# Reading a minibinder's interface with CheW

An isoleucine on a strand of CheW, a chemotaxis protein from Spirochaetota, lies where two helices of a 63-residue minibinder meet the target. Everything said here about structure and binding comes from computed predictions, and none of it from measurements at the bench.

Target sequence: MSTDAENQYVAFKLGNEEYGVKILSVQEIYSLPVLTRIPNTPPFIKGVINLRGDVIPIIDLRTKFNMEHQETGKNSVIIVAKTGAEEKNLKTIGMVVDTVSDVLTFSRDNIQDMPEFSSGINTRYIEKMGKIGDRLVILLNLEKLLSLEELTQIDSISRK

Starting binder: MSKEDEQIKILAKRLIKQLDEKEPDFDDDIEEIFEQLKEDIDKIDPDDIYEIFNLLLRLFRAA

That isoleucine is the target's I29. The binder's helix 1 runs mainly along target residues V100 to V103, while its helix 3 covers the stretch from target I23 to S31. Each variant carries substitutions in the binder and is compared with the incumbent, the best design so far, beginning with the starting binder.

## Q7F and L57A

Q: What follows from Q7F in helix 1 together with L57A in helix 3?

A: The pair is expected to reduce affinity sharply, and no reliable pose emerges. In the incumbent, Q7 hydrogen-bonds to the backbone of target V100 and S101, and L57 rests against target I23 and E28. Phenylalanine's side chain cannot make those bonds and alanine has little reach, so either could be responsible.

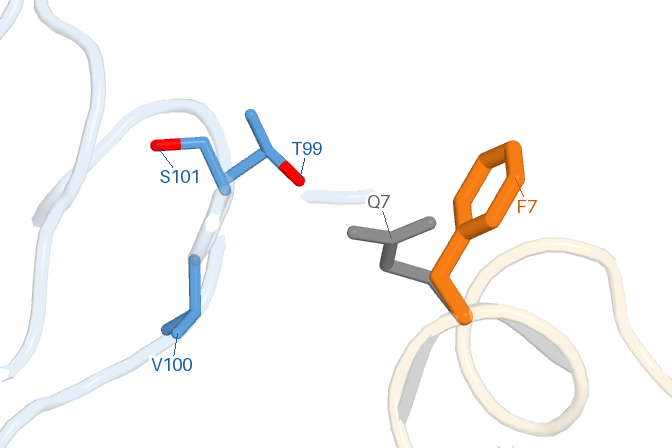
Q7F is overlaid on the incumbent's pose near target V100 and S101, with the old side chain gray, the new one orange and target residues blue. Dashes in these pictures mark polar contacts in a single prediction; the discussion ignores those that don't recur across predictions.

## E4D and N54Y

Q: How does the binder fare with E4D in helix 1 and N54Y in helix 3?

A: Predicted affinity falls steeply, with no dependable placement. E4 normally touches target S31 and N75, while N54 lies against target E28 and hydrogen-bonds to the I29 backbone. Aspartate shortens the first side chain, and tyrosine may be too large for the second position.

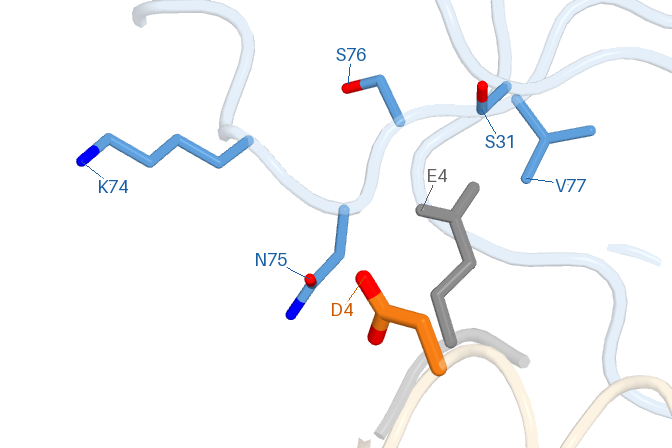
E4D is overlaid on the incumbent's pose near target S31 and N75.

## L57K and R61L

Q: What if helix 3 takes both L57K and R61L?

A: A large reduction in affinity is expected, and the pose is uncertain. Lysine brings charge to a position beside the nonpolar target I23. Leucine cannot reproduce the hydrogen bond from R61, which lies along target Q27, to the target's V26 backbone.

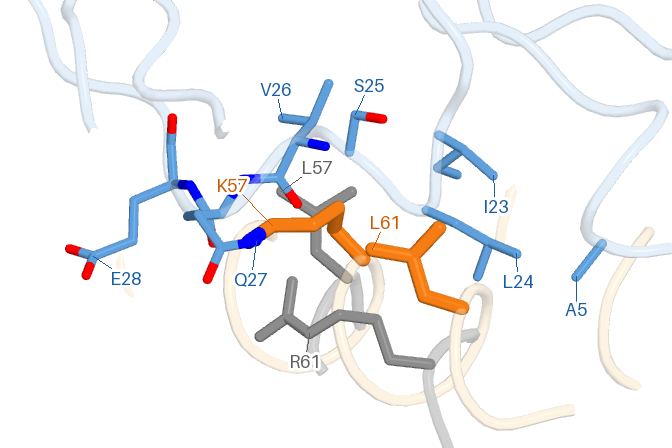
L57K and R61L are overlaid on the incumbent's pose near target I23, V26, Q27 and E28.

## L11N and R61K

Q: What comes of pairing L11N in helix 1 with R61K?

A: This is expected to reduce affinity greatly, leaving no trustworthy pose. L11 covers target V100, S101 and D102, a job that polar asparagine may do poorly. Lysine keeps the charge of R61 but lacks its branched hydrogen-bonding tip.

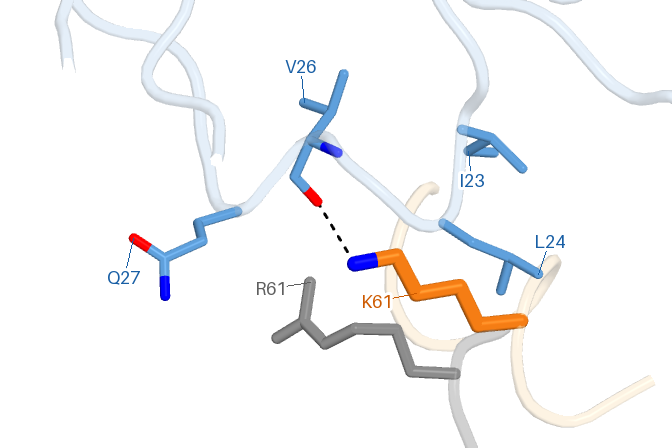
R61K appears with target V26 and Q27.

## R14Y and L57F

Q: What do two new rings, R14Y in helix 1 and L57F, do?

A: They are expected to cost much affinity, and the binder cannot be placed with confidence. Tyrosine gives up the salt bridge between R14 and target D102. Phenylalanine stays nonpolar but might crowd target I23 and E28.

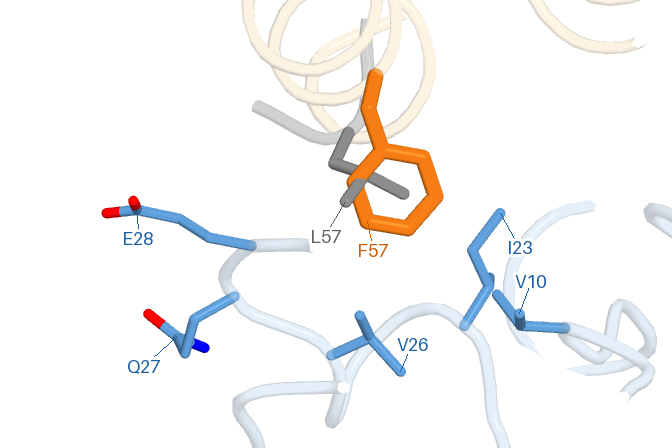
L57F appears with target I23, V26 and E28.

## E4K and N54Y

Q: How does N54Y fare alongside the charge reversal E4K?

A: Affinity is again expected to drop heavily, without a settled pose. Lysine changes the charge beside target S31 and N75. Since N54Y has now fared badly with either charge at position 4, suspicion falls on losing N54's backbone hydrogen bond, though it is not isolated.

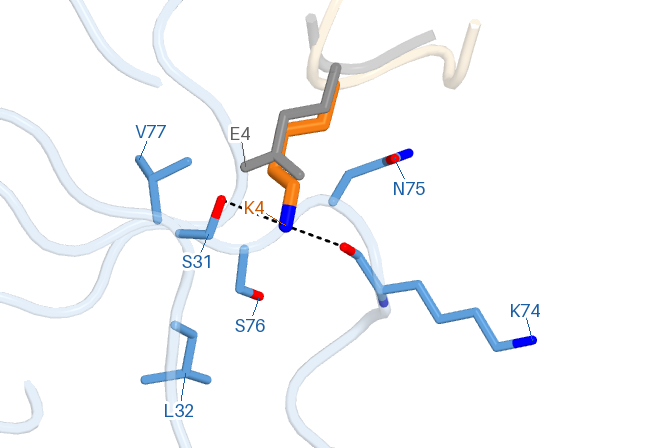
E4K appears with target S31, K74 and N75.

## E4L and F53S

Q: What is the effect of E4L combined with F53S in helix 3?

A: The variant is expected to reduce affinity. L4 touches target N75 and V77 rather than S31 and N75. Serine loses the contact F53 makes with target I29, binder I8 also leaves I29, and Q7's backbone bonds disappear. New contacts from R14 to target V103 and L57 to I29 apparently do not compensate.

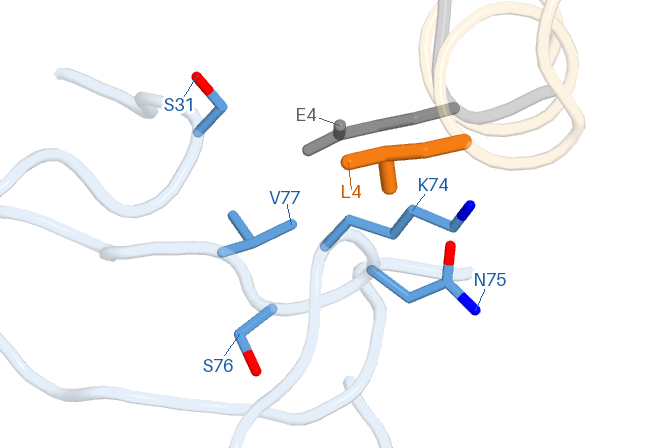
E4L appears with target S31, N75 and V77.

## K22L and F53W

Q: What happens with K22L in helix 1 and F53W?

A: The prediction is a severe loss of affinity, with no credible pose. K22 only grazes target A5 and Q8, whereas F53 sits on target I29. An oversized tryptophan is a plausible cause, although K22L may contribute.

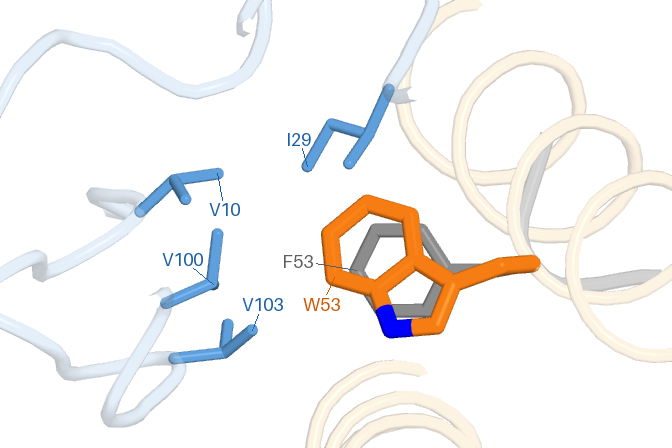
F53W appears with target V10, I29, V100 and V103.

## L15I and Y50F

Q: How do L15I in helix 1 and Y50F in helix 3 affect binding?

A: Together they are expected to reduce affinity drastically, and no firm pose results. L15 meets target V103, and isoleucine branches closer to the backbone, which could spoil that fit. Y50 lies over target I29, Y30 and S31, and phenylalanine removes only its hydroxyl.

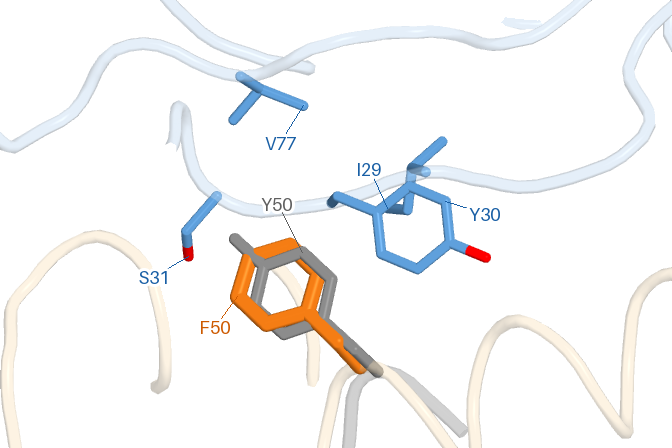
Y50F appears with target I29, Y30 and S31.

## E4R and L57E

Q: What results from E4R with L57E?

A: Expected affinity is far lower, and the placement is unreliable. Arginine puts a longer, positive side chain by target S31 and N75. Glutamate replaces leucine's nonpolar contact with target I23 and may be repelled by target E28.

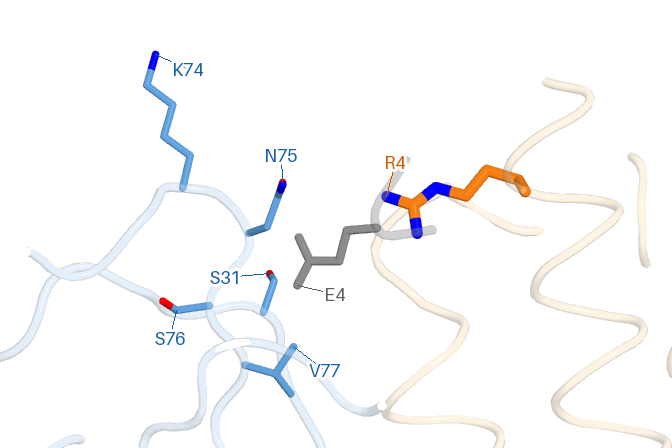
E4R is overlaid on the incumbent's pose near target S31, K74 and N75.

## Q7T and F53M

Q: Where do Q7T and F53M leave the design?

A: They are expected to reduce affinity substantially. T7 only brushes target V100, without glutamine's backbone bonds, and M53 hardly reaches target I29. Binder L57 picks up I29, but I8 loses it and L11 loses target S101. Both helices seem to sit more loosely.

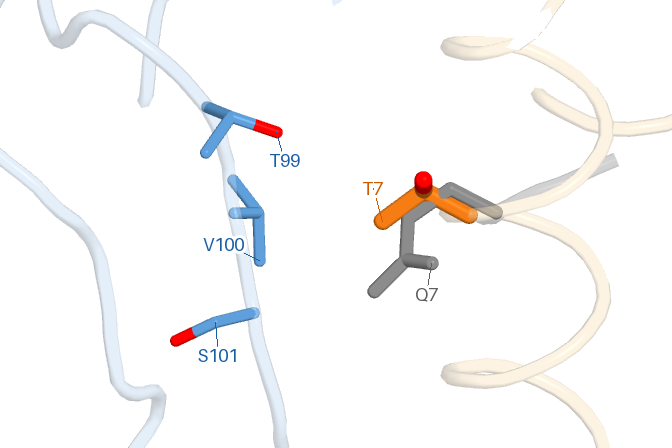
Q7T appears with target T99, V100 and S101.

## Q18K and N54Q

Q: What about Q18K in helix 1 with N54Q?

A: A major decline in affinity is predicted, with the pose unresolved. Q18 hydrogen-bonds to target Q8 and the V103 backbone, and lysine would put a charge beside that valine. Glutamine keeps N54's amide but may overshoot the target's I29 backbone.

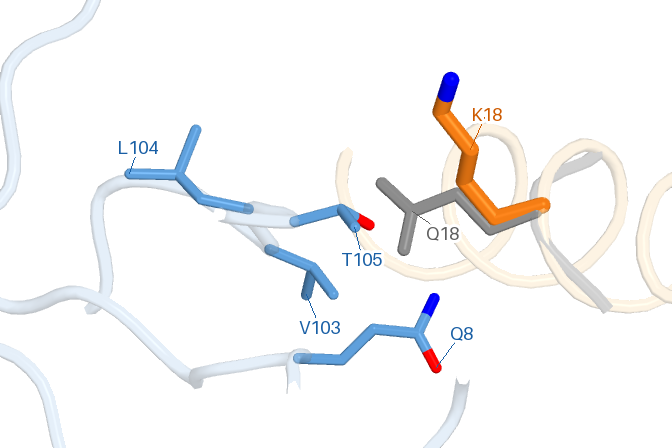
Q18K is overlaid on the incumbent's pose near target Q8 and V103.

## F53L and L57M

Q: What do the nonpolar exchanges F53L and L57M bring?

A: They are expected to reduce affinity considerably. L53 still meets target I29, and M57 keeps target I23 while trading E28 for V26. Binder L11 shifts from target S101 to V103, I8 leaves I29, and Q7 loses its bond to V100. Shape appears to matter beyond hydrophobicity.

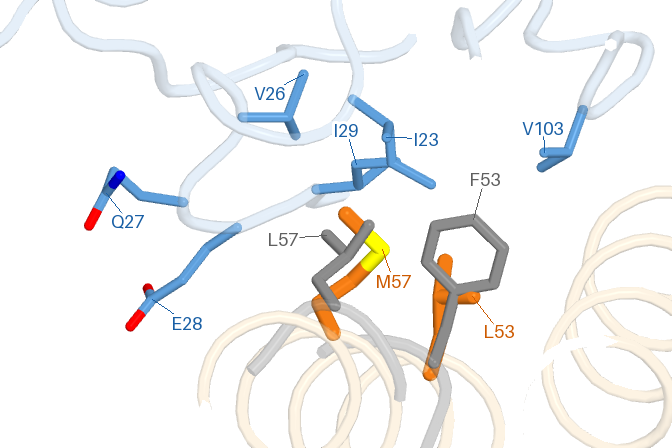
L57M and F53L appear with target I23, V26, E28 and I29.

## E4R and L15I

Q: How do E4R and L15I behave in combination?

A: Modelled affinity drops a long way. R4 keeps target S31 and N75, adds V77 and hydrogen-bonds to the K74 backbone. However, I15 loses target V103 and merely skims I23, Q18 also lets go of V103, and Q7 loses its V100 bond. Uncovering V103 may outweigh arginine's gains.

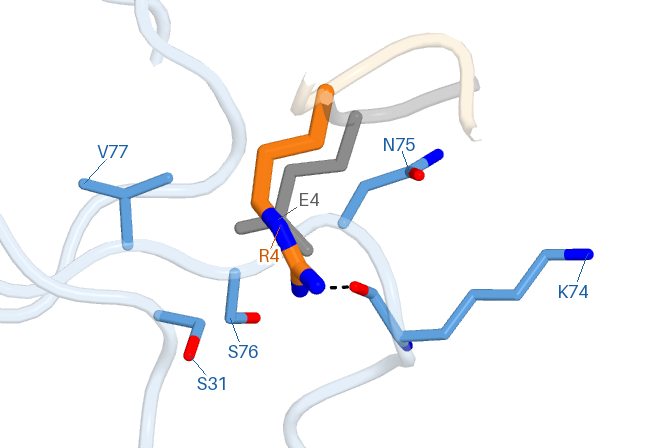
E4R appears with target S31, K74, N75 and V77.

## L57Q and R61K

Q: What is the outcome of L57Q with R61K?

A: This pair is expected to reduce affinity markedly, and it yields no convincing pose. Glutamine makes the contact with target I23 polar, and lysine may not match arginine's bond to the target's V26 backbone. Their effects cannot be separated.

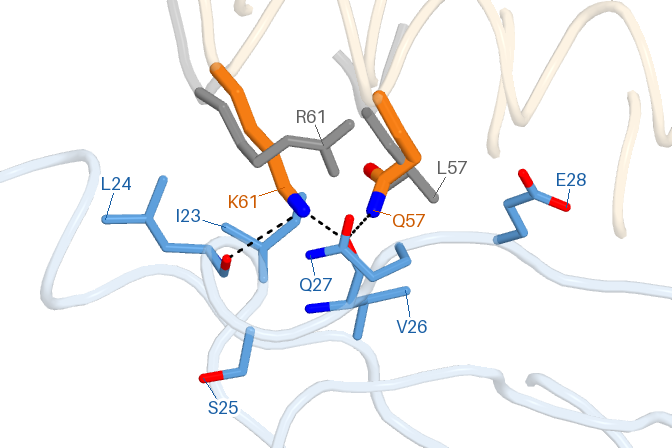
R61K and L57Q appear with target I23, V26, Q27 and E28.

## E4M and Q18M

Q: What do two methionines in helix 1, E4M and Q18M, do?

A: They are expected to enhance affinity, and this variant becomes the incumbent. M4 leaves target S31 and lies against N75, V77 and T99. M18 gives up glutamine's hydrogen bonds but rests on target Q8 and V103. Q7's bond to target V100 goes too, so flexible nonpolar packing seems to repay the lost polar contacts. Neither substitution can be credited alone.

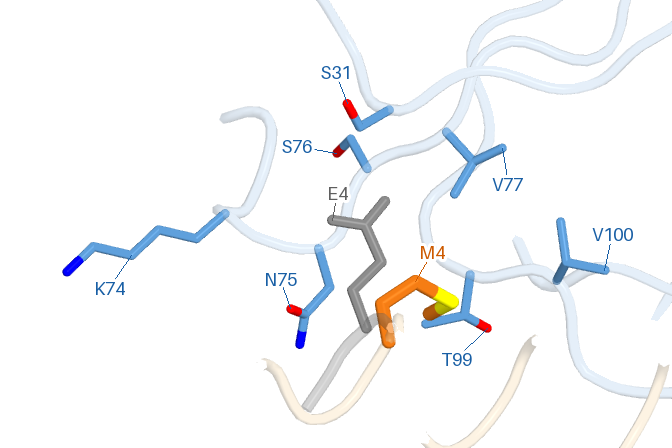
E4M appears with target S31, N75, V77 and T99.

## L11M and Y50F

Q: With M4 and M18 in place, what follows from L11M and Y50F?

A: The pair is expected to enhance affinity, and both substitutions join the incumbent. M11 keeps target V100, S101 and D102 and extends to V103, while F50 retains tyrosine's contacts with target I29, Y30 and S31. Binder Q7 now rests on target S101, L15 on I23 and F53 on V103, suggesting a snugger fit. In hindsight, L15I looks the likelier problem in the earlier Y50F variant, although the background differs.

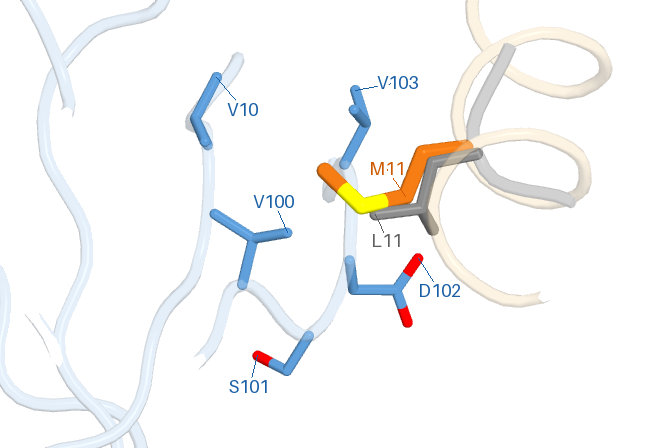
L11M appears with target V100, S101, D102 and V103.

## R14S and N54E

Q: How does this incumbent respond to R14S and N54E?

A: Affinity is expected to fall sharply, and no reliable pose remains. Serine cannot form R14's salt bridge with target D102. Glutamate lacks asparagine's hydrogen-bond donor and brings negative charge toward target E28. Either could explain the loss.

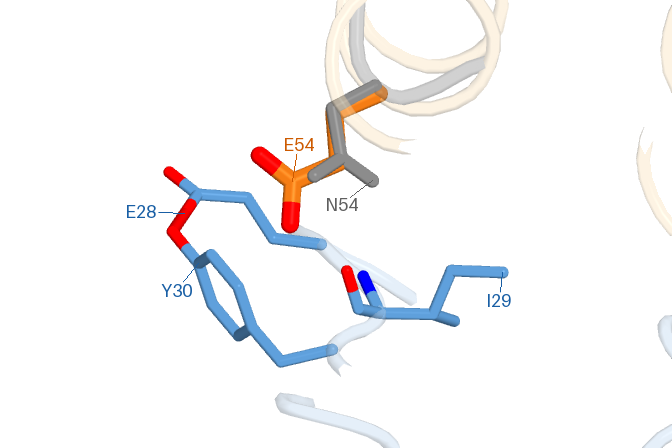
N54E is overlaid on the incumbent's pose near target E28, I29 and Y30.

## M4Q and Q7R

Q: What changes with M4Q and Q7R?

A: Affinity is expected to stay about the same, so the incumbent stands. Q4 loses target V77 but keeps N75 and hydrogen-bonds to its backbone. R7 still lies against target S101 without glutamine's backbone bond. The gain and losses may roughly cancel.

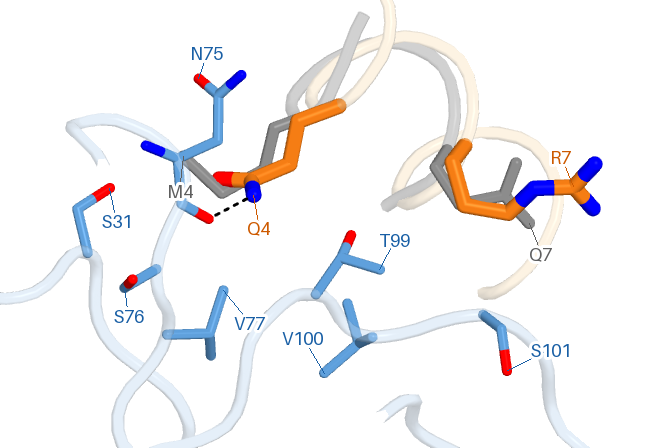
M4Q and Q7R appear with target N75, V77 and S101.

## The best design and what CheW asks of a binder

The best design carries E4M, L11M, Q18M and Y50F. Its modelled interface is confident, and it is expected to enhance affinity greatly over the start.

Final binder: MSKMDEQIKIMAKRLIKMLDEKEPDFDDDIEEIFEQLKEDIDKIDPDDIFEIFNLLLRLFRAA

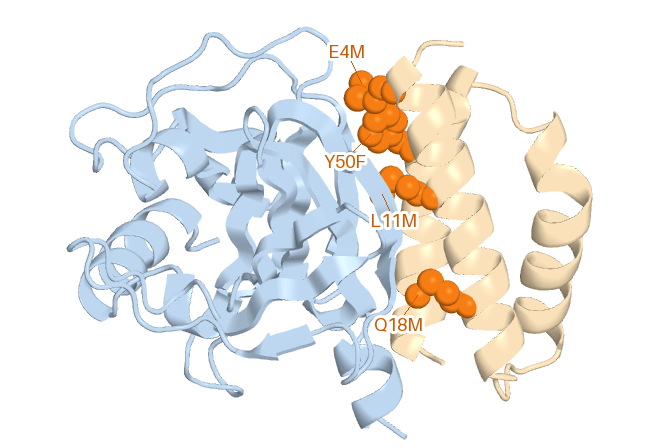
The final complex shows the target in pale blue and the binder in pale orange, with side chains that differ from the start as orange spheres.

The predictions favor nonpolar cover for target I23, I29 and V103. Binder M11, L15, M18 and F53 gather around V103, F50 and F53 rest on I29, and L15, L57 and the unvaried F60 meet I23. They also favor keeping R14 for the salt bridge to target D102, and N54 and R61 for hydrogen bonds to the target backbone at I29, V26 and Q27. Binder positions 4 and 7 allow some latitude, with methionine and glutamine about matched by glutamine and arginine.

Because substitutions always come in pairs, the cautions are inferences. The predictions argue against isoleucine at binder position 15, asparagine at 11 and lysine at 18, and against replacing R14, F53, N54, L57 or R61, even with the close chemical relatives tried for the last four.